A protein surface made largely of β-strands poses a mixed chemical problem: exposed backbone offers hydrogen bonds, hydrophobic side chains invite cover, and acids and bases lie close together. Here the surface belongs to a MaoC-like domain-containing protein from Burkholderiales, and the binder is a nanobody.

Target sequence: MQNETTLKAGATMSFRKTMTVAEQAFFTGISGNLAPLHVDAAAAREAGFTNMLSFEMAVLALASTCLNRIAGKAWRLGKLDLAFDAPVVVGSTIEAIATVTGVAATALTFDVRCVIDTEDGGRQVIGGTAAMLPLVG

Starting nanobody: QVQLVQSGGGLVQAGGSLRLSCAASVRISSLLLMGWYRQAPGKQRELVADIFSRGIIRYADSGKGRFTISRDNAKNTVYLQMNRLKPEDTAVYYCHAHTRGDNPEGAWGQGTQVTVSS

Modelled complex:
Amino acid sequence: MQNETTLKAGATMSFRKTMTVAEQAFFTGISGNLAPLHVDAAAAREAGFTNMLSFEMAVLALASTCLNRIAGKAWRLGKLDLAFDAPVVVGSTIEAIATVTGVAATALTFDVRCVIDTEDGGRQVIGGTAAMLPLVG
Amino acid sequence: QVQLVQSGGGLVQAGGSLRLSCAASVRISSLLLMGWYRQAPGKQRELVADIFSRGIIRYADSGKGRFTISRDNAKNTVYLQMNRLKPEDTAVYYCHAHTRGDNPEGAWGQGTQVTVSS
């Protein structure tokens, strides 16, 4: 059992990134989503946040790095079943973690988390599951 | 290379308690996570509980409310306190740790048998 020839439940990968105004601007352009909580800091402050809210889908995208790094080139993302447990403000550093929960010929299944640092330790902001399917051509 | 040495386990009557220990060869505060998996005969290995580097703890539903994971950074040790044990908790329990490196497998302890008799 060397290297990447056998995956088992518990195999884990993490990816850590600070989501700045630069990432926010890129995702605004990608998505076309101009909701004031995401693009207007004054609107976000009025709603009680310290900055604009990161896009939930942009935060989630960090998990895709973990999934691909574990699964390798023979697999593609097939399913996500996740909750967005808490809002994230622009400027936060997020760590995405994916852990294999099942290995079969027809699917790799994963537990997925995204967490942020807080003054009290850490907070989960995304939690759920993913499945990757065999690549078919 | 993270090495994990487990202790604890054994035979206990239903309703009893056991405490599992897992000592790491590195500072556990530097790990991405440490936790416990279990594997019953004929089943795939499943998460029991883990503790993430920032102190975030997760419990699988099967042991939630009965099991407590904790760590002692000075001793480089993670514990699983298992209370109100049921026969369904019978399995080999494995300590698991992961770094932020390229090795998705991480490190595994040698396993310890927990048997809960009715």
């Amino acid at each position: 059992m060397q290297n990447e020839t056998t995956l088992k439940a518990g195999a884990t990968m993490s990816f850590r990134k600070t989501m700045t105004v630069a990432e926010q601007a890129f995702f605004t352009g990608i998505s076309g989503n101009l909701a004031p909580l995401h693009v207007d800091a004054a609107a976000a402050r009025e709603a009680g946040f310290t900055n604009m809210l990161s896009f939930e889908m942009a935060v989630l995208a960090l998990a895709s790095t973990c999934l691909n790094r574990i699964a390798g080139k023979a697999w593609r993302l097939g399913k996500l079943d996740l909750a967005f447990d808490a809002p994230v403000v622009v400027g936060s550093t997020i760590e995405a973690i994916a852990t294999v929960t099942g290995v079969a010929a027809t699917a790799l299944t994963f537990d997925v988390r995204c967490v942020i640092d807080t003054e009290d330790g850490g907070r989960q902001v995304i939690g759920g599951t993913a499945a990757m399917l065999p690549l078919v051509g | 290379q993270v090495q994990l040495v487990q202790s604890g386990g054994g035979l206990v009557q239903a309703g009893g308690s056991l405490r599992l220990s897992c000592a790491a060869s590195v500072r556990i505060s530097s790990l991405l996570l440490m936790g416990w998996y279990r594997q019953a005969p004929g089943k795939q290995r499943e998460l029991v509980a883990d503790i993430f580097s920032r102190g975030i703890i997760r419990y699988a539903d099967s042991g939630k409310g009965r099991f407590t994971i904790s760590r002692d950074n000075a001793k480089n040790t993670v514990y699983l306190q298992m209370n109100r044990l049921k026969p369904e908790d019978t399995a080999v329990y494995y300590c698991h740790a992961h770094t932020r490196g390229d090795n998705p497998e991480g490190a595994w302890g040698q396993g310890t048998q927990v048997t809960v008799s009715s």

All structures and effects on binding are computed, so they are plausible estimates rather than measurements. Numbering runs sequentially along each chain and follows no antibody scheme. Each mutant is compared with the parent, the best design so far, and replacements are always in the binder.

Does the L33W/I56W mutant lose affinity for the target? Yes, a large loss is predicted. In the parent, L33 in CDR1 grazes target T12 and R113, while I56 in CDR2 rests on V115, G122 and R123. The mutant has no reliable pose to inspect, but the tryptophans may be too bulky.

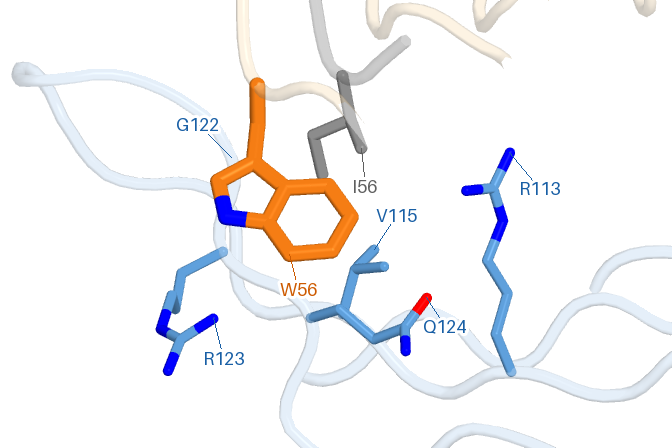
I56W near target V115, G122 and R123, with the old side chain gray, the new one orange and target residues blue. Dashes in these pictures mark polar contacts in a single prediction; the text follows the consensus of the predictions, so the two can differ.

Is it correct to say that L32R/D50W outperforms the parent? No, its predicted binding is far weaker, and its placement is uncertain. L32 covers target S14 and I97, and D50 in CDR2 forms a salt bridge with R113. Putting charge on a hydrophobic patch and removing an ion pair could each be costly.

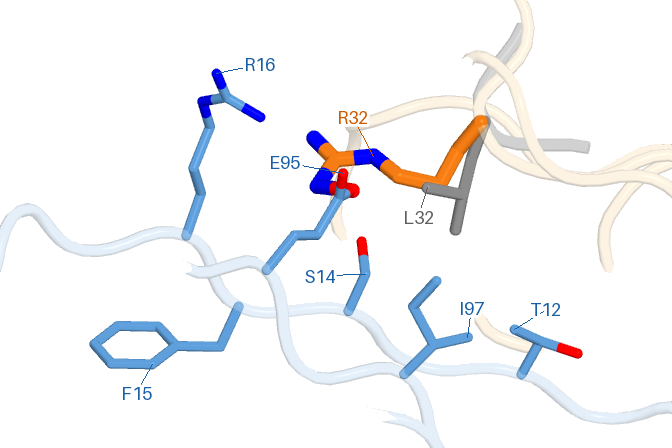
L32R near target S14, R16 and I97.

Does L32F/R58S damage binding? It does, severely, in a prediction that yields no convincing complex. Phenylalanine keeps position 32 hydrophobic but is larger, and serine cannot reproduce the salt bridge from R58 in CDR2 to target D111. Either may be responsible.

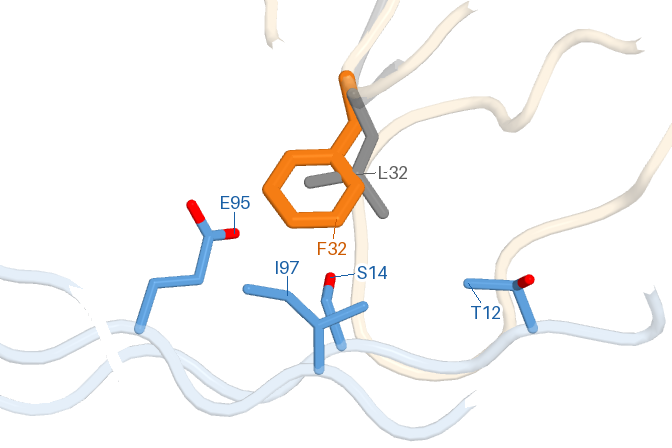
L32F laid onto the earlier design's pose, near target S14 and I97.

Does R54V/P104A lose affinity? Yes, modelled affinity falls sharply, and no dependable pose emerges. R54 in CDR2 pairs with target D117 and lies against G121 and G122, while P104 in CDR3 touches M13. Both replacements shorten the side chain, and valine also gives up the charge.

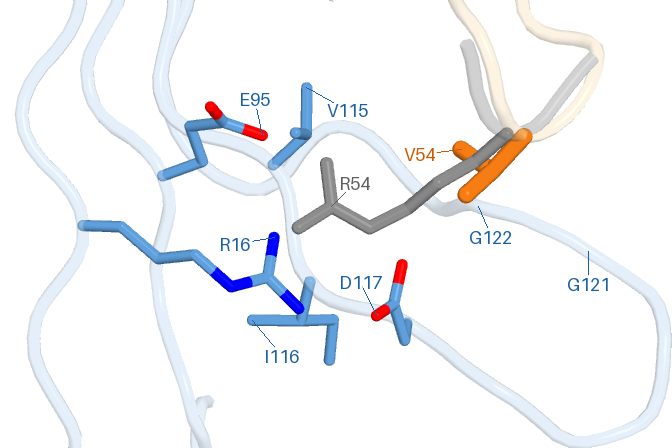
R54V near target D117, G121 and G122.

Is H98N/P104I a stronger binder than the parent? Yes, it is predicted to outperform it. In CDR3, N98 still touches target T12 but lacks the histidine's hydrogen bond to its backbone. I104 keeps proline's backbone hydrogen bond with T12 and extends the packing from M13 to A11, T12 and I70. This wider hydrophobic contact may explain the gain, though the replacements come together. This mutant becomes the parent.

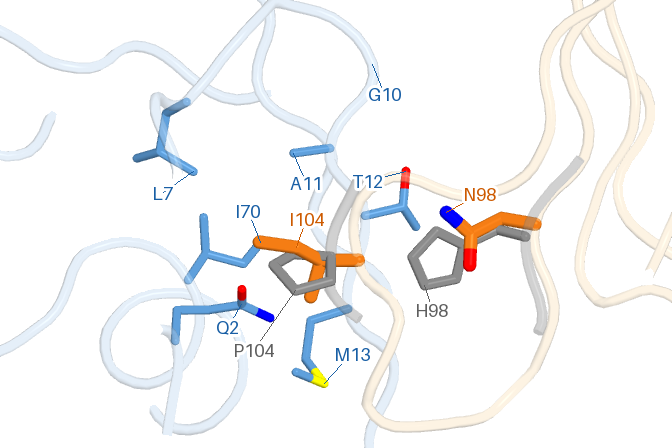
P104I and H98N near target A11, T12, M13 and I70.

Assess whether R54P/I104D damages binding. It does: computed binding suffers greatly, and the nanobody finds no well-defined position. Proline cannot make R54's salt bridges, now to target E95 as well as D117, and aspartate brings charge to where I104 meets M13 and I70.

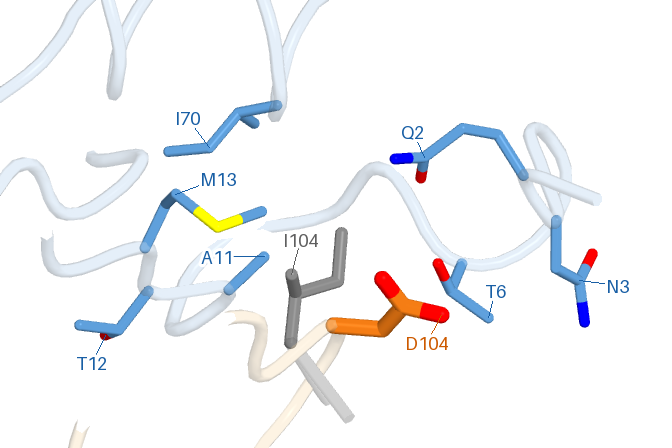
I104D near target A11, M13 and I70.

Does I56F/R58K lose affinity? Yes, a loss is expected. F56 keeps isoleucine's contacts and adds target Q124. K58 still pairs with D111 but no longer lies against R113, and binder D50 loses its salt bridge to that arginine. Keeping a positive charge at 58 may not preserve the surrounding network.

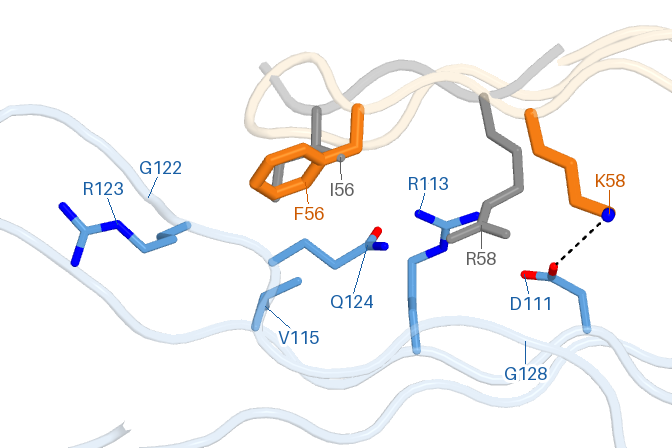
I56F and R58K near target D111, R113, V115 and Q124.

Is it correct to say that T99E outperforms the parent? Yes, predicted binding improves. Neither threonine nor glutamate at this CDR3 position touches the target consistently. Binder F52 shifts from target V115 to R113, but the contacts do not explain the gain. T99E is carried forward.

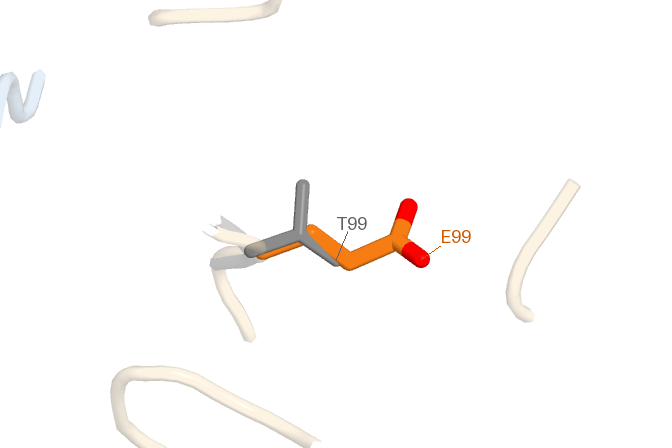
T99E, with no target residue close enough to be drawn.

Does R100K/D102K damage binding? It does, and the predicted damage is large. In CDR3, K100 loses arginine's salt bridge to target E95 yet stays near the positive R16, plausibly leaving repulsion uncompensated. Position 102 has no lasting contact before or after. Framework R45 also lets go of target K8 and A9.

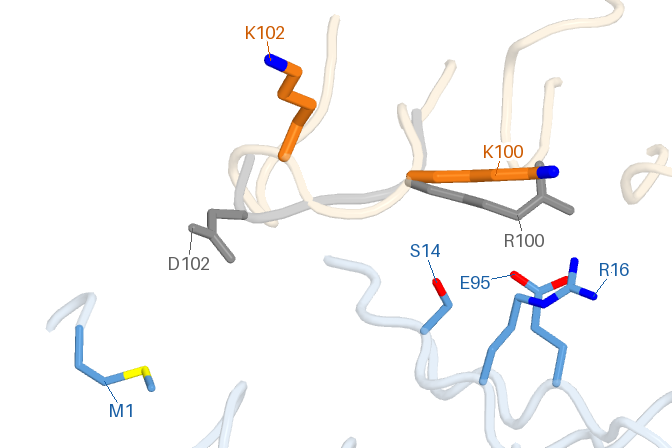
R100K and D102K near target R16 and E95.

Does R54V/I56P lose affinity? Yes, the model predicts a heavy loss. V54 keeps a backbone hydrogen bond with target G122 and touches D117, but cannot form a salt bridge with it. P56 retains most of isoleucine's packing, losing Q124. Framework Q44 and R45 lose their hydrogen bonds to the target backbone, so the cost may extend beyond CDR2.

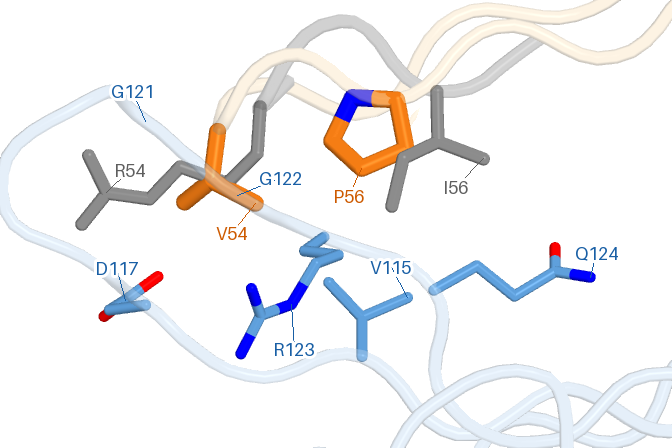
R54V and I56P near target V115, D117 and G122.

Does F52L/S53N bind better than the parent? Yes, it is expected to. In CDR2, L52 lies on target I97 and R113 just as phenylalanine does, and neither S53 nor N53 makes a steady contact. The smaller leucine may fit more easily, but the contacts offer no clear reason. Both replacements join the parent.

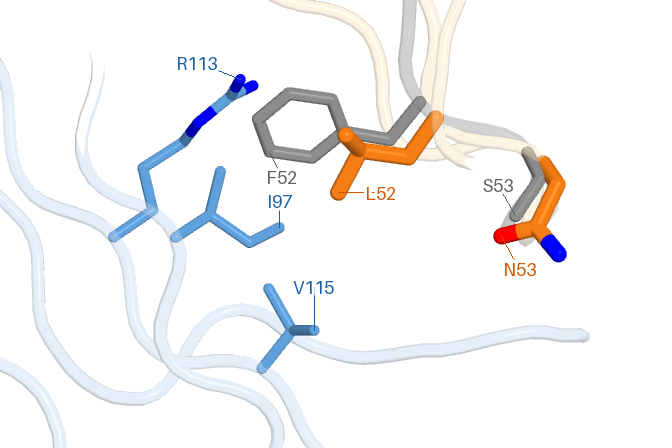
F52L and S53N near target I97, R113 and V115.

Assess whether L32R/R54L damages binding. It does; modelled binding is much weaker. R32 gains a hydrogen bond to target S14 but leaves I97. L54 bonds to G122 through its backbone but gives up the salt bridges to E95 and D117. The new hydrogen bonds seem a poor exchange for hydrophobic cover and paired charges.

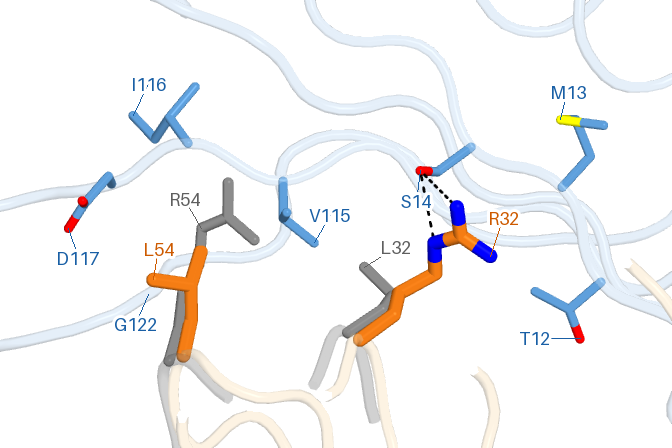
R54L and L32R near target S14, D117 and G122.

Does R58L/G101M lose affinity? Yes, by a wide predicted margin. L58 still packs against target D111 and R113, but without the salt bridge. In CDR3, G101 only brushes M13, and methionine finds no stable partner. The missing ion pair may matter, as may lost glycine flexibility.

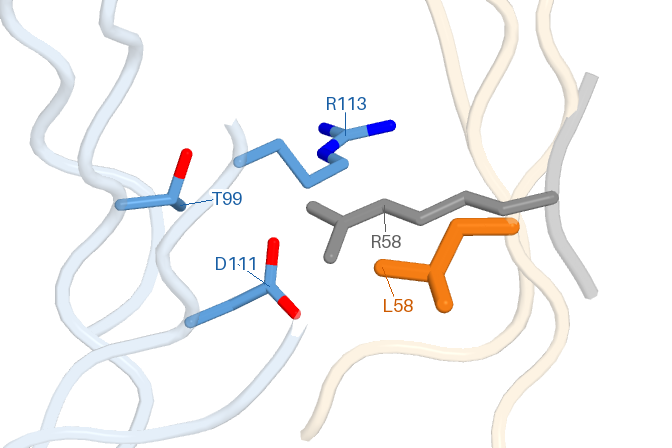
R58L near target D111 and R113.

Is it correct to say that I104P/E105Y outperforms the parent? No, predicted performance is on par. Proline keeps M13 and the backbone bond to T12 but gives up packing on target A11, T12 and I70. Whereas E105 hardly reaches A11, Y105 lies along E4, T5 and T6 and hydrogen-bonds to the T5 backbone. Binder R45 and W108 also engage E4. Gains and losses may cancel, and the parent stays.

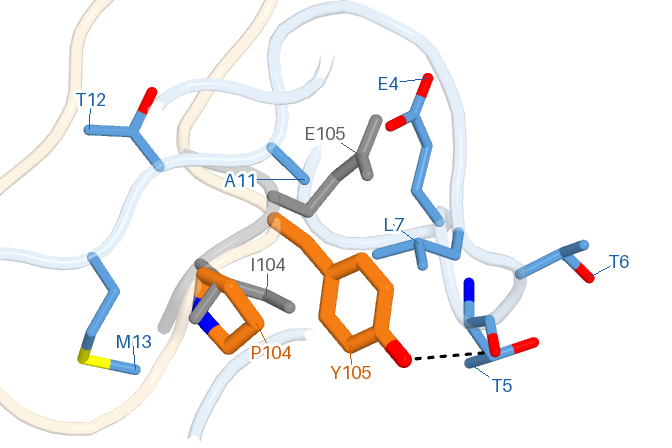
I104P and E105Y near target E4, T5, T6 and M13.

Does L52D/R54W damage binding? It does, and heavily, by prediction. D52 gains a salt bridge to target R113 but abandons I97. W54 packs broadly and hydrogen-bonds to D117, yet cannot pair charges with it or E95. Broad contact is apparently not enough to offset these losses.

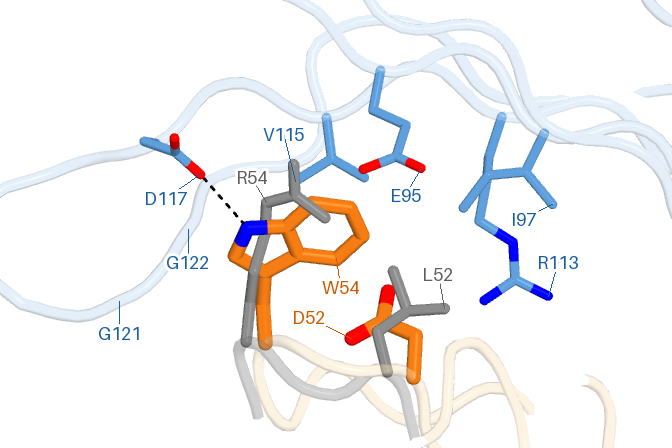
R54W and L52D near target E95, I97, R113 and D117.

Does R58Y lose affinity? Yes, computed affinity drops. Tyrosine scarcely reaches target D111 and R113, whereas arginine packs on both and pairs with D111. This lone replacement suggests that arginine's contacts are worth more than any repulsion from R113.

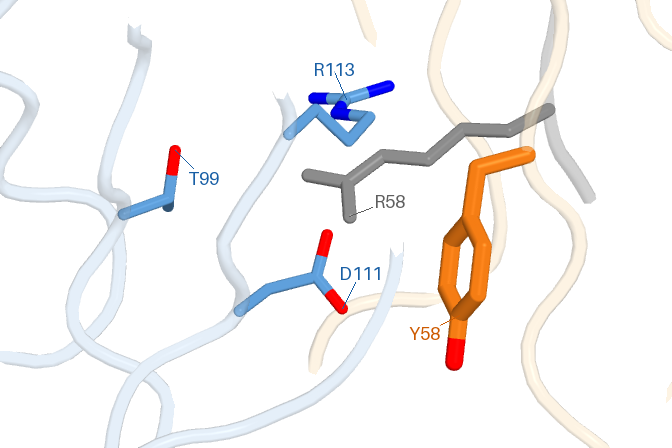
R58Y near target D111 and R113.

Does R58V/G101S outperform the parent? No, it is predicted to bind far less well. V58 touches target D111 and R113 but forms no salt bridge, and S101, like glycine, only skims M13. The lost ion pair is a likely contributor, though binder R45 also leaves K8 and A9, and I104 leaves M13.

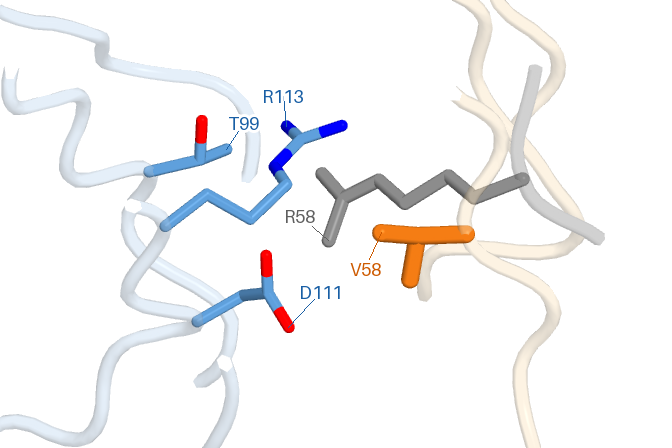
R58V near target D111 and R113.

The best design overall carries F52L/S53N/H98N/T99E/P104I. Its modelled interface is confident, and it is predicted to bind far better than the starting nanobody.

Final nanobody: QVQLVQSGGGLVQAGGSLRLSCAASVRISSLLLMGWYRQAPGKQRELVADILNRGIIRYADSGKGRFTISRDNAKNTVYLQMNRLKPEDTAVYYCHANERGDNIEGAWGQGTQVTVSS

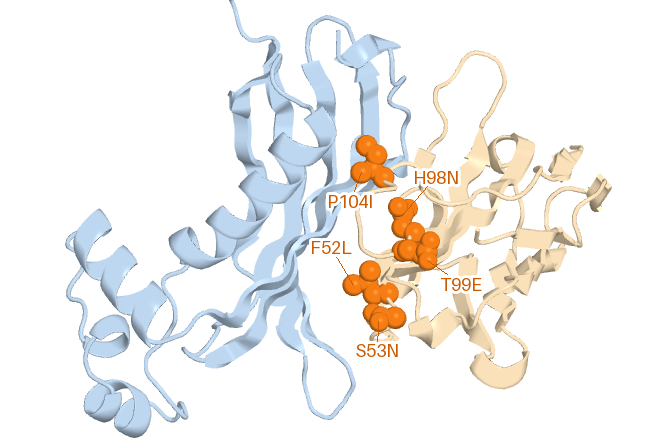
The whole final complex, with the target pale blue, the binder pale orange and side chains that differ from the start as orange spheres.

For this target, the predictions favor matched charges around modest hydrophobic side chains. Binder R54 pairs with target E95 and D117, R58 with D111, R100 with E95, and D50 with R113. The case for arginine is clearest at 58, since the other positions change only alongside a second replacement.

Aliphatic residues suit the uncharged contacts: L32 and L52 on target I97, I56 on V115 and G122, and I104 on A11, M13 and I70, with its backbone bonded to T12. The framework contributes too, with Y37 and W108 on target G10, and Q44 and R45 bonded to the backbone of V103 and A9. Glutamate is favored at binder position 99 without an evident contact.

The predictions argue against removing the salt-bridging residues, even by trading arginine for lysine, and against placing charge at 32, 52 or 104 or large aromatics at 32, 33 or 56, though those warnings rest on paired replacements.